User: The target is the bacterial small ribosomal subunit protein bS6: MPVMRAYELMIIFDGDLSEEAVSGYLSNITSTVESEDGKVVNLLNTEPWGRRKFSYRINHKWEGFYVVLEIATQASNIDSSDRILRLADRSEIVRHKIIRLPDDEAVKRGLLEGETV

The starting design is a 66-residue minibinder: SEEERELRNIAFIAVVDALLALEDPEYTTDPYYLIVPFRDEKGERYVVRATVRFFTSPILEIRKLQ

Co-folded model of the target and the binder:
């Protein structure tokens, strides 16, 4: 029985990146997660996220696109998504980070099924 | 109000930017929160206190400086 975990993946895309390129990255991650029997359950790109000014200047720019993906997948599989972003062009992916959601929060949000402790 | 909502949005981004600067966040017995200075669009200074458990964690407090 595979152990399913929930994650938040924050991605900051360069503010000059086209919508098509952003969608391409998001589709690639989604396809990868789904090919491993996981699911991208939520995509958060509206307030407070989306196009926002950086708190610090990055790459001589003032803003980027902030997106959060909430992912349910096996613990052994989350690295595939991380690797896509690590290998990406830094002019396109300014920053990214994966944080595991605690299981109680994940169940509360409907990302994982089942029994809370 | 619209101004309070935008201040909260700026605070969320400041917390995320600070979290992305951390190399290895800890989730066990952990720091309960991060305290992040930021400025609003008018340049006024604030501090936000937020948990560091995940990106969508609620903000605990925003306090104006000066």
């Amino acid at each position: 029985m595979p152990v399913m975990r929930a994650y938040e993946l924050m991605i900051i895309f360069d503010g000059d990146l086209s919508e098509e390129a952003v969608s391409g990255y998001l589709s690639n991650i989604t396809s990868t997660v789904e090919s491993e029997d996981g699911k991208v359950v939520n995509l958060l790109n509206t307030e407070p996220w989306g196009r926002r000014k950086f708190s610090y200047r990055i790459n001589h720019k003032w803003e980027g696109f902030y997106v959060v993906l909430e992912i349910a997948t096996q613990a052994s599989n989350i690295d595939s998504s991380d690797r896509i972003l690590r290998l990406a062009d830094r002019s396109e992916i300014v920053r990214h980070k994966i944080i595991r959601l605690p299981d109680d929060e994940a169940v509360k949000r409907g990302l994982l099924e089942g029994e809370t402790v | 109000s619209e101004e309070e909502r935008e201040l909260r949005n700026i605070a969320f981004i400041a917390v995320v930017d600070a979290l992305l600067a951390l190399e290895d966040p800890e989730y066990t017995t952990d720091p309960y929160y991060l305290i992040v200075p930021f400025r609003d669009e008018k340049g006024e200074r604030y501090v936000v206190r937020a948990t560091v458990r995940f990106f969508t964690s609620p903000i605990l407090e925003i306090r104006k400086l000066q």

Where do they meet?

Advisor: The binder's first helix lies across the target's Met10, Trp49 and Tyr66, with polar contacts to nearby Glu47, Arg52 and Ser55. A binder loop spanning Arg53 to Thr56 meets the target around Glu8 and Arg109. All structures and outcomes here are computed predictions, with no measurements behind them. Each variant is compared with the template, meaning the best design so far.

User: Binder Leu19 only grazes target Lys97. Would Leu19 to Phe be a step backward?

Advisor: No, the prediction is more like standing still. The ring rests against target Lys97 and Ile99, but the added contact brings no clear benefit, so Leu19 stays.

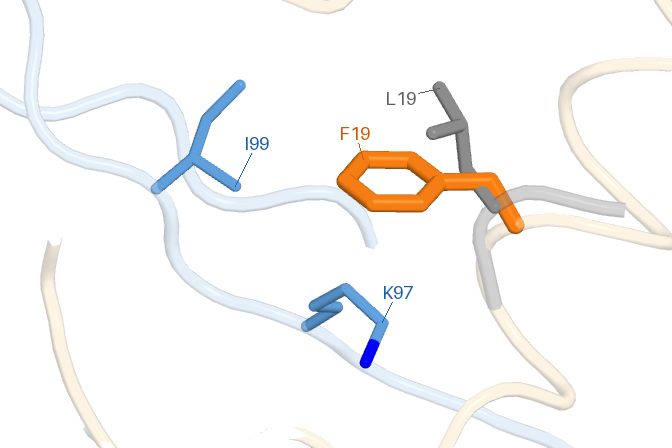
Leu19 to Phe beside target Lys97 and Ile99, with the old side chain gray, the new one orange and target residues blue. Only one of the repeated predictions is pictured each time, with dashes for its possible hydrogen bonds; the text counts only contacts that most of the models share.

User: Binder Glu6 forms a salt bridge with target Arg52. Would the Glu6 to Tyr variant outcompete the template?

Advisor: Plausibly not; they look evenly matched in the predictions. Tyrosine finds no lasting partner, which suggests that this salt bridge alone is dispensable. The template keeps Glu6.

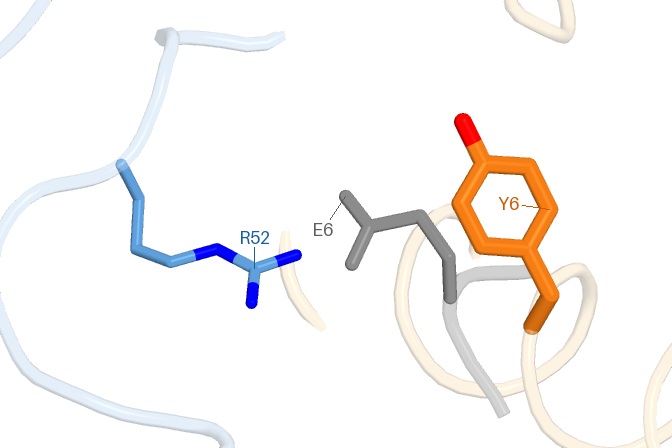
Glu6 to Tyr, shown with target Arg52.

User: In the binder's loop, Phe55 touches target Glu8, Met10, Lys97 and Ile99, and its backbone hydrogen-bonds to that glutamate. Does Phe55 to Asp reduce binding?

Advisor: Yes, predicted binding falls sharply, and the variant cannot be placed reliably on the target. The likely cause is that a small carboxylate cannot replace a ring on a largely nonpolar surface, especially beside the target's acidic Glu8.

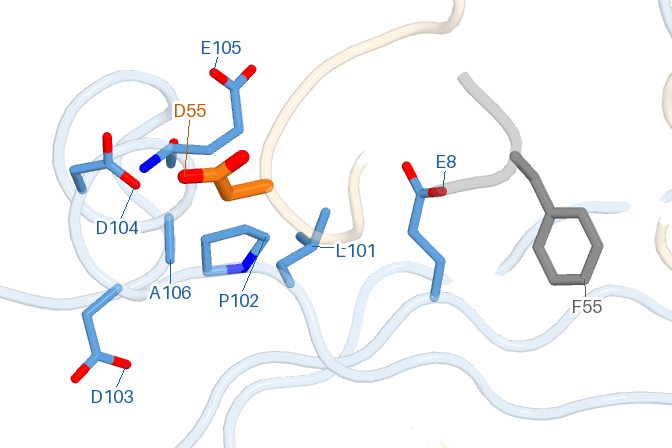
Phe55 to Asp, laid onto the earlier design's pose, with target Glu8 and Leu101 through Ala106.

User: On the helix, binder Leu20 nestles against target Met10, Ile12 and Lys97. Does Leu20 to Glu loosen the binder's hold?

Advisor: Yes, the modelled hold is far weaker, and no dependable bound arrangement emerges. Burying a charge against methionine and isoleucine probably costs more than pairing with the target's lysine could repay.

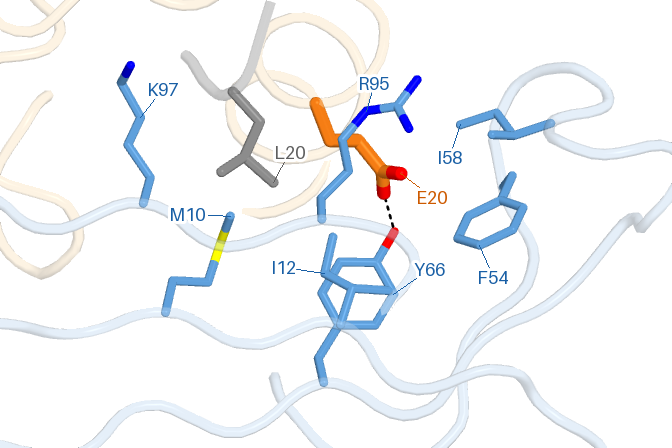
Leu20 to Glu among target residues including Met10, Ile12 and Lys97.

User: Binder Phe54 contacts target Glu8, Leu101, Pro102, Glu105 and Arg109. Is the Phe54 to Ser variant a stronger binder than the template?

Advisor: Yes, it is predicted to be much stronger, and it becomes the template. Serine hydrogen-bonds to target Glu8 and Arg109, while binder Phe12 gains contact with target Trp49. This highly charged patch seems to suit a small hydroxyl better than a bulky ring, however much the ring touches.

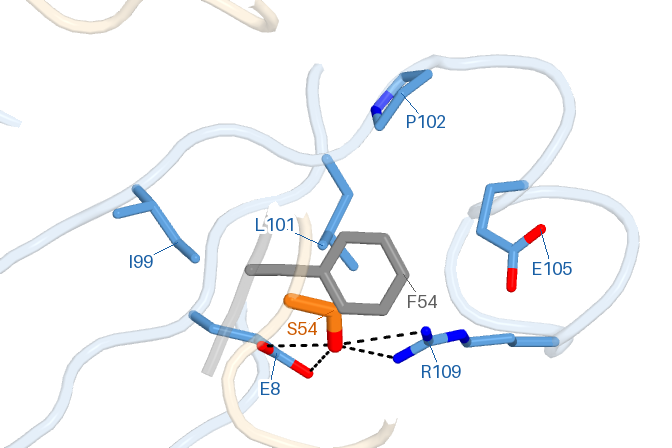
Phe54 to Ser, with target Glu8, Leu101, Pro102, Glu105 and Arg109.

User: Binder Thr56 also hydrogen-bonds to target Glu8 and Arg109. Would Thr56 to Pro be a step backward?

Advisor: Yes, computed binding worsens. Proline touches target Leu44 but makes neither bond. It has no hydroxyl or backbone NH, so it probably cannot satisfy these charged partners.

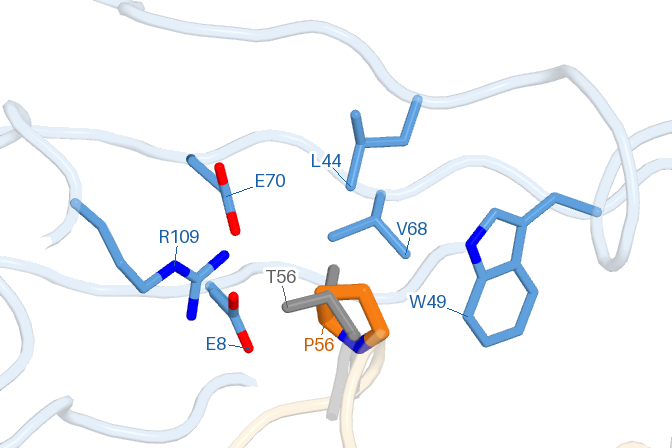
Thr56 to Pro near target Glu8, Leu44 and Arg109.

User: Binder Asn9 hydrogen-bonds to target Glu47 and lies against Pro48 next to it. Would Asn9 to Ala outcompete the template?

Advisor: No, it is expected to lose. Alanine merely brushes target Arg52, and the salt bridges from binder Arg5 to target Glu47 and binder Glu6 to target Arg52 disappear. The asparagine may hold this end of the helix in position.

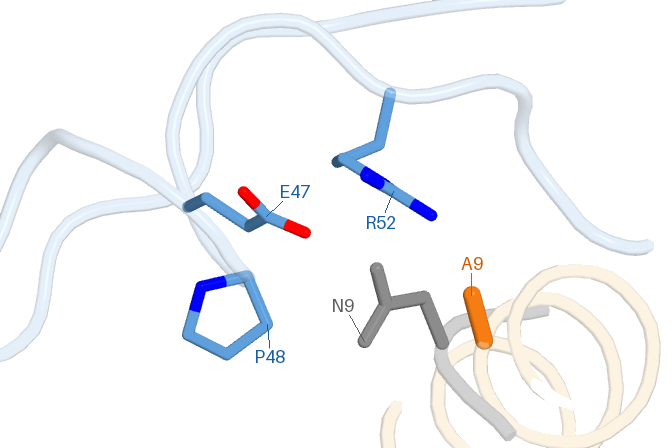
Asn9 to Ala, with target Glu47, Pro48 and Arg52.

User: Binder Val16 sits against target Met10, Trp49 and Tyr66. Does Val16 to Tyr reduce binding?

Advisor: Yes, it reduces predicted binding. Tyrosine keeps only the methionine contact, and binder Ile13 also parts from target Trp49. The ring is probably too large for a space that valine fills neatly.

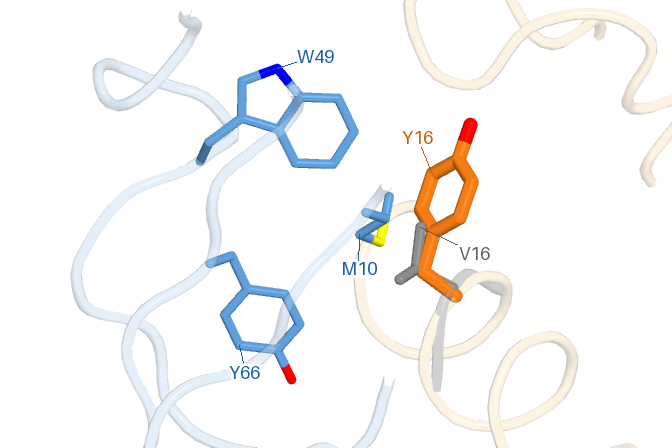
Val16 to Tyr against target Met10, Trp49 and Tyr66.

User: One helical turn away, binder Ile13 touches target Trp49, Arg52 and Tyr66. Does Ile13 to Tyr weaken the hold?

Advisor: Yes, the computed hold is reduced. Tyrosine hydrogen-bonds to target Glu47 and the backbone of Pro48, but leaves both aromatic partners. Binder Arg5, Glu6 and Asn9 lose their polar links too, so the new bonds seem to come at the expense of a better arrangement.

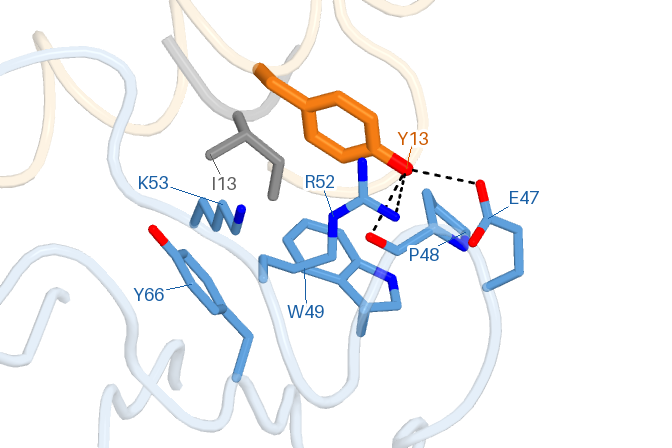
Ile13 to Tyr, with target Glu47, Pro48, Trp49, Arg52 and Tyr66.

User: Glu23, in a binder loop, has only marginal contact with target Lys97. Is the Glu23 to Asn variant stronger than the template?

Advisor: Yes, stronger by prediction, and the mutation is carried forward. Asparagine has no persistent target contact, but neighbouring binder Asp24 gains a salt bridge with target Lys97. Removing one of two adjacent negative charges may let the other pair up, though that explanation is indirect.

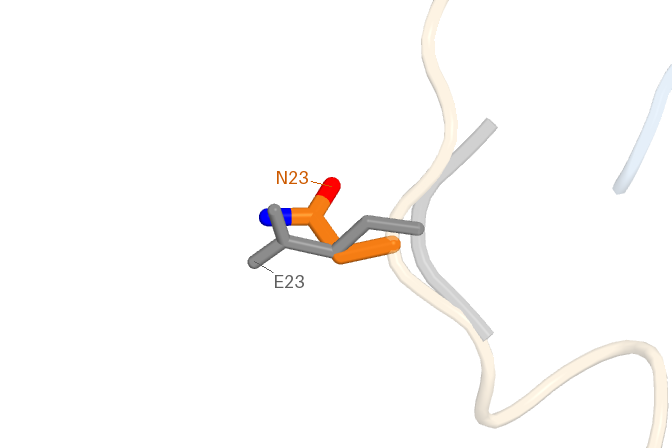
Glu23 to Asn, with no target residue close enough to be drawn.

User: Binder Arg53 now just skims target Ile99, Arg100 and Leu101. Would Arg53 to Glu set the binder back?

Advisor: No, modelled binding stays about level. Glutamate leans on target Pro102, and the tolerance of a charge reversal suggests that charge matters little here. Arg53 remains.

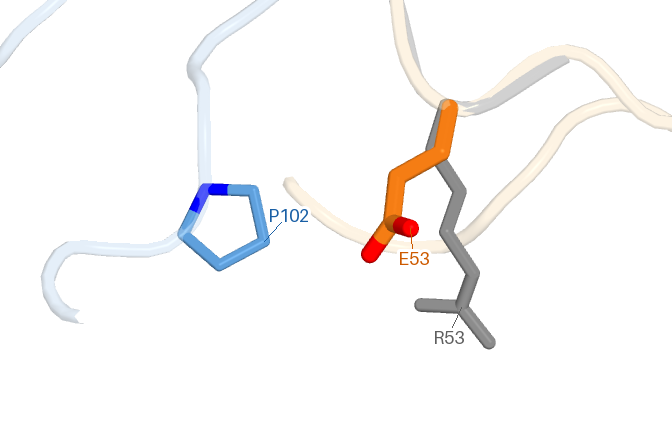
Arg53 to Glu beside target Pro102.

User: Binder Ile13 still lies against target Trp49, Arg52 and Tyr66. Would Ile13 to Lys outcompete the template?

Advisor: No, the prediction is that it would lose. Lysine retains only the arginine contact, and the polar links from binder Arg5, Glu6 and Asn9 vanish again. Binder Asp17 gains a salt bridge to target Arg52, apparently too little to offset those losses.

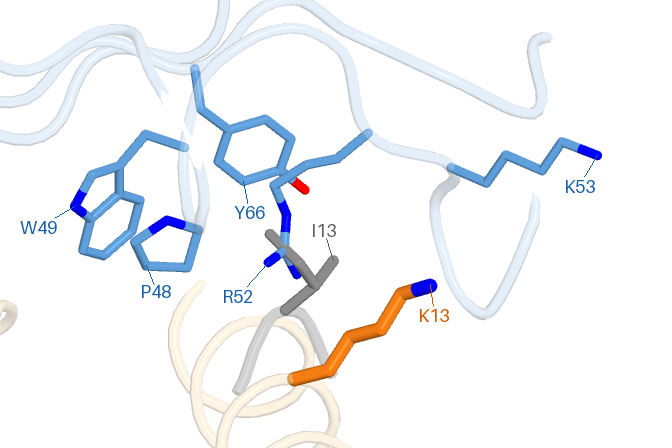
Ile13 to Lys near target Trp49, Arg52 and Tyr66.

User: Binder Ser54 hydrogen-bonds to target Glu8 and Arg109. Does Ser54 to Lys reduce binding?

Advisor: Yes, computed binding drops. Lysine reaches target Leu101 and forms a salt bridge with Glu105, but gives up serine's bonds and puts a positive charge near target Arg109. Binder Ser57 also loses its bond to that arginine. Repulsion and lost hydrogen bonds probably outweigh the new pairing.

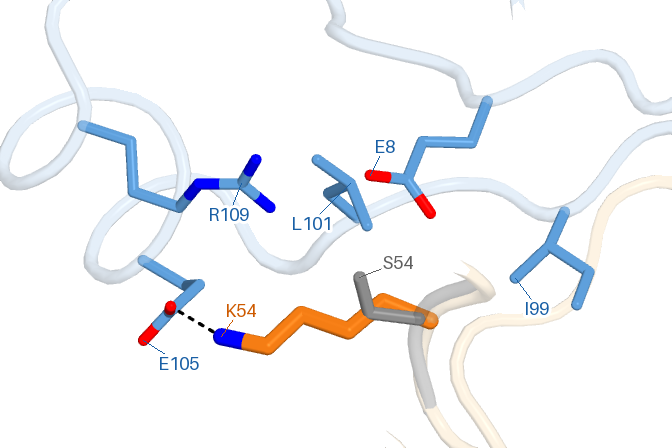
Ser54 to Lys, with target Glu8, Leu101, Glu105 and Arg109.

User: Binder Phe12 rests on target Trp49. Does Phe12 to Leu loosen the hold?

Advisor: No, the predicted hold becomes firmer, and this variant is the new template. Leucine touches both Pro48 and Trp49 of the target. Binder Phe55 trades target Val68 for Trp49 and Lys97, while binder Ser54 loses its bond to target Glu8. The smaller side chain may let helix and loop settle better around the tryptophan.

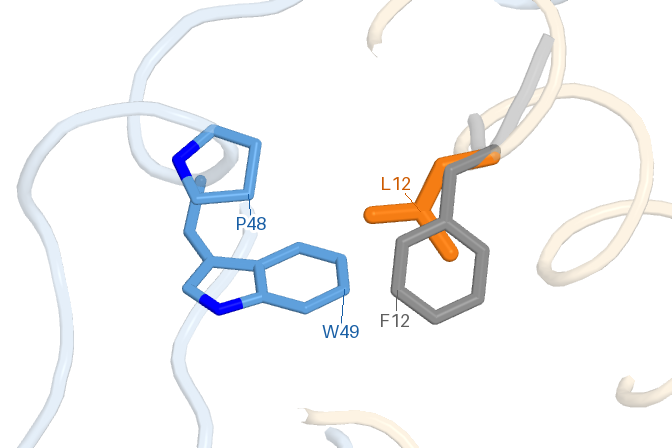
Phe12 to Leu against target Pro48 and Trp49.

User: That leaves binder Ser54 bonded to target Arg109. Is the Ser54 to Asn variant a stronger binder?

Advisor: No, they are predicted to be equivalent, so serine stays. Asparagine preserves the bond and adds contact with target Leu101. Taken with phenylalanine and lysine, this suggests a preference for compact, neutral, polar side chains.

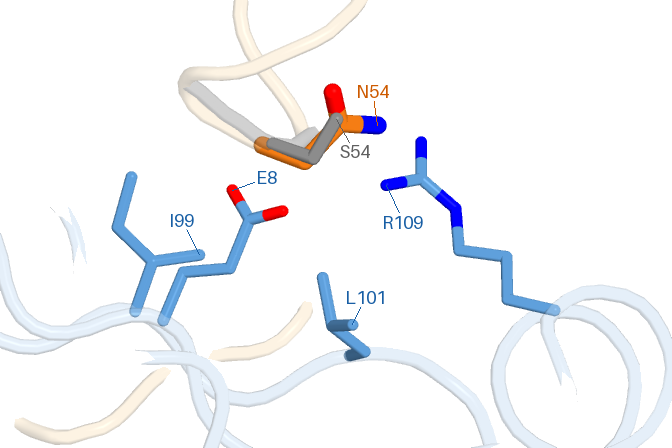
Ser54 to Asn near target Glu8, Ile99, Leu101 and Arg109.

User: Ile13 to Met keeps a nonpolar binder residue where isoleucine meets target Trp49, Arg52 and Tyr66. Would it be a step backward?

Advisor: Yes, modelled binding worsens. Methionine keeps those partners and adds target Pro48, yet binder Leu12 leaves target Trp49, and binder Glu6 and Asn9 lose their polar links. All three replacements here disturb their neighbours, so isoleucine's short, branched shape probably matters for seating the helix.

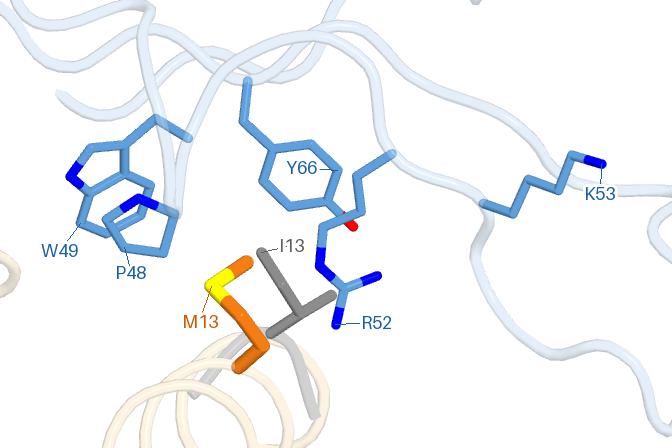
Ile13 to Met, with target Pro48, Trp49, Arg52 and Tyr66.

User: Binder Arg53 is still at the fringe of target Ile99, Arg100 and Leu101. Would Arg53 to Ile outcompete the template?

Advisor: Plausibly not; their computed binding is about even. Isoleucine only grazes the same residues and target Pro102, apparently burying too little surface to help. The template is unchanged.

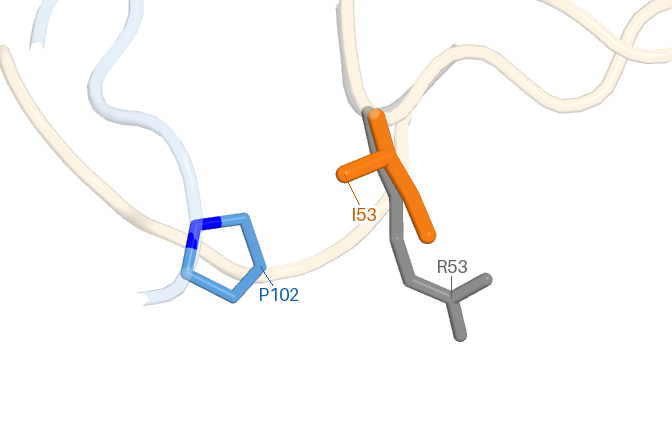
Arg53 to Ile beside target Pro102.

User: In the current template, binder Asp24 makes only slight contact with target Lys97. Does Asp24 to Tyr reduce binding?

Advisor: No, predicted binding holds, and Asp24 stays. Tyrosine brushes the lysine just as lightly. The salt bridge seen earlier therefore seems inessential, and the contacts leave the benefit of binder Asn23 partly unexplained.

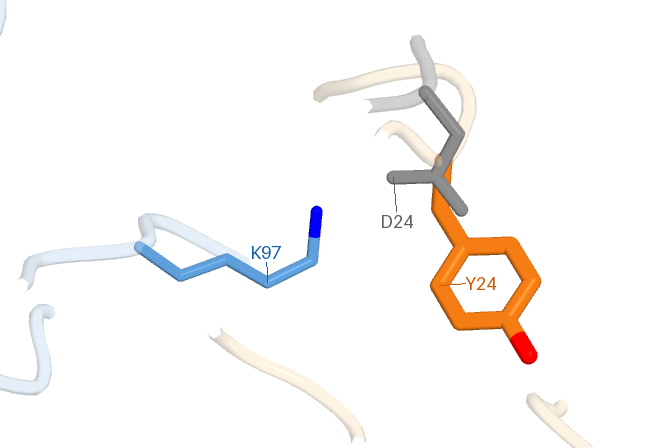
Asp24 to Tyr near target Lys97.

User: Which design comes out best overall?

Advisor: The one combining Phe54 to Ser, Glu23 to Asn and Phe12 to Leu, which is predicted to bind far better than the start. Its sequence is: SEEERELRNIALIAVVDALLALNDPEYTTDPYYLIVPFRDEKGERYVVRATVRSFTSPILEIRKLQ

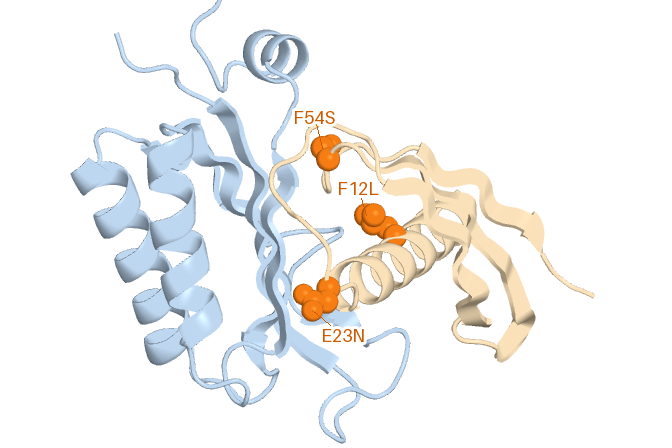
The whole final complex, with the target pale blue, the binder pale orange and the side chains that differ from the start as orange spheres.

User: What does this target want from a binder?

Advisor: The predictions favor a closely fitted nonpolar centre. Binder Leu20 and Phe55 cover the surface around target Met10, and an acidic residue at either position is especially costly. Around target Trp49, they favor modest, branched side chains at binder Leu12, Ile13 and Val16. Aromatic rings fare worse at all three, as do flexible methionine and lysine at position 13.

On either side of that centre, they favor neutral hydrogen-bonding groups: binder Asn9 for target Glu47, binder Thr56 for target Glu8 and Arg109, and serine or asparagine at binder position 54 for that same arginine. Removing those groups, or placing a bulky ring or positive charge at 54, weakens predicted binding. Asparagine is also preferred to glutamate at binder position 23, for uncertain reasons, while binder positions 6, 19, 24 and 53 accept the mutations tried with little predicted change.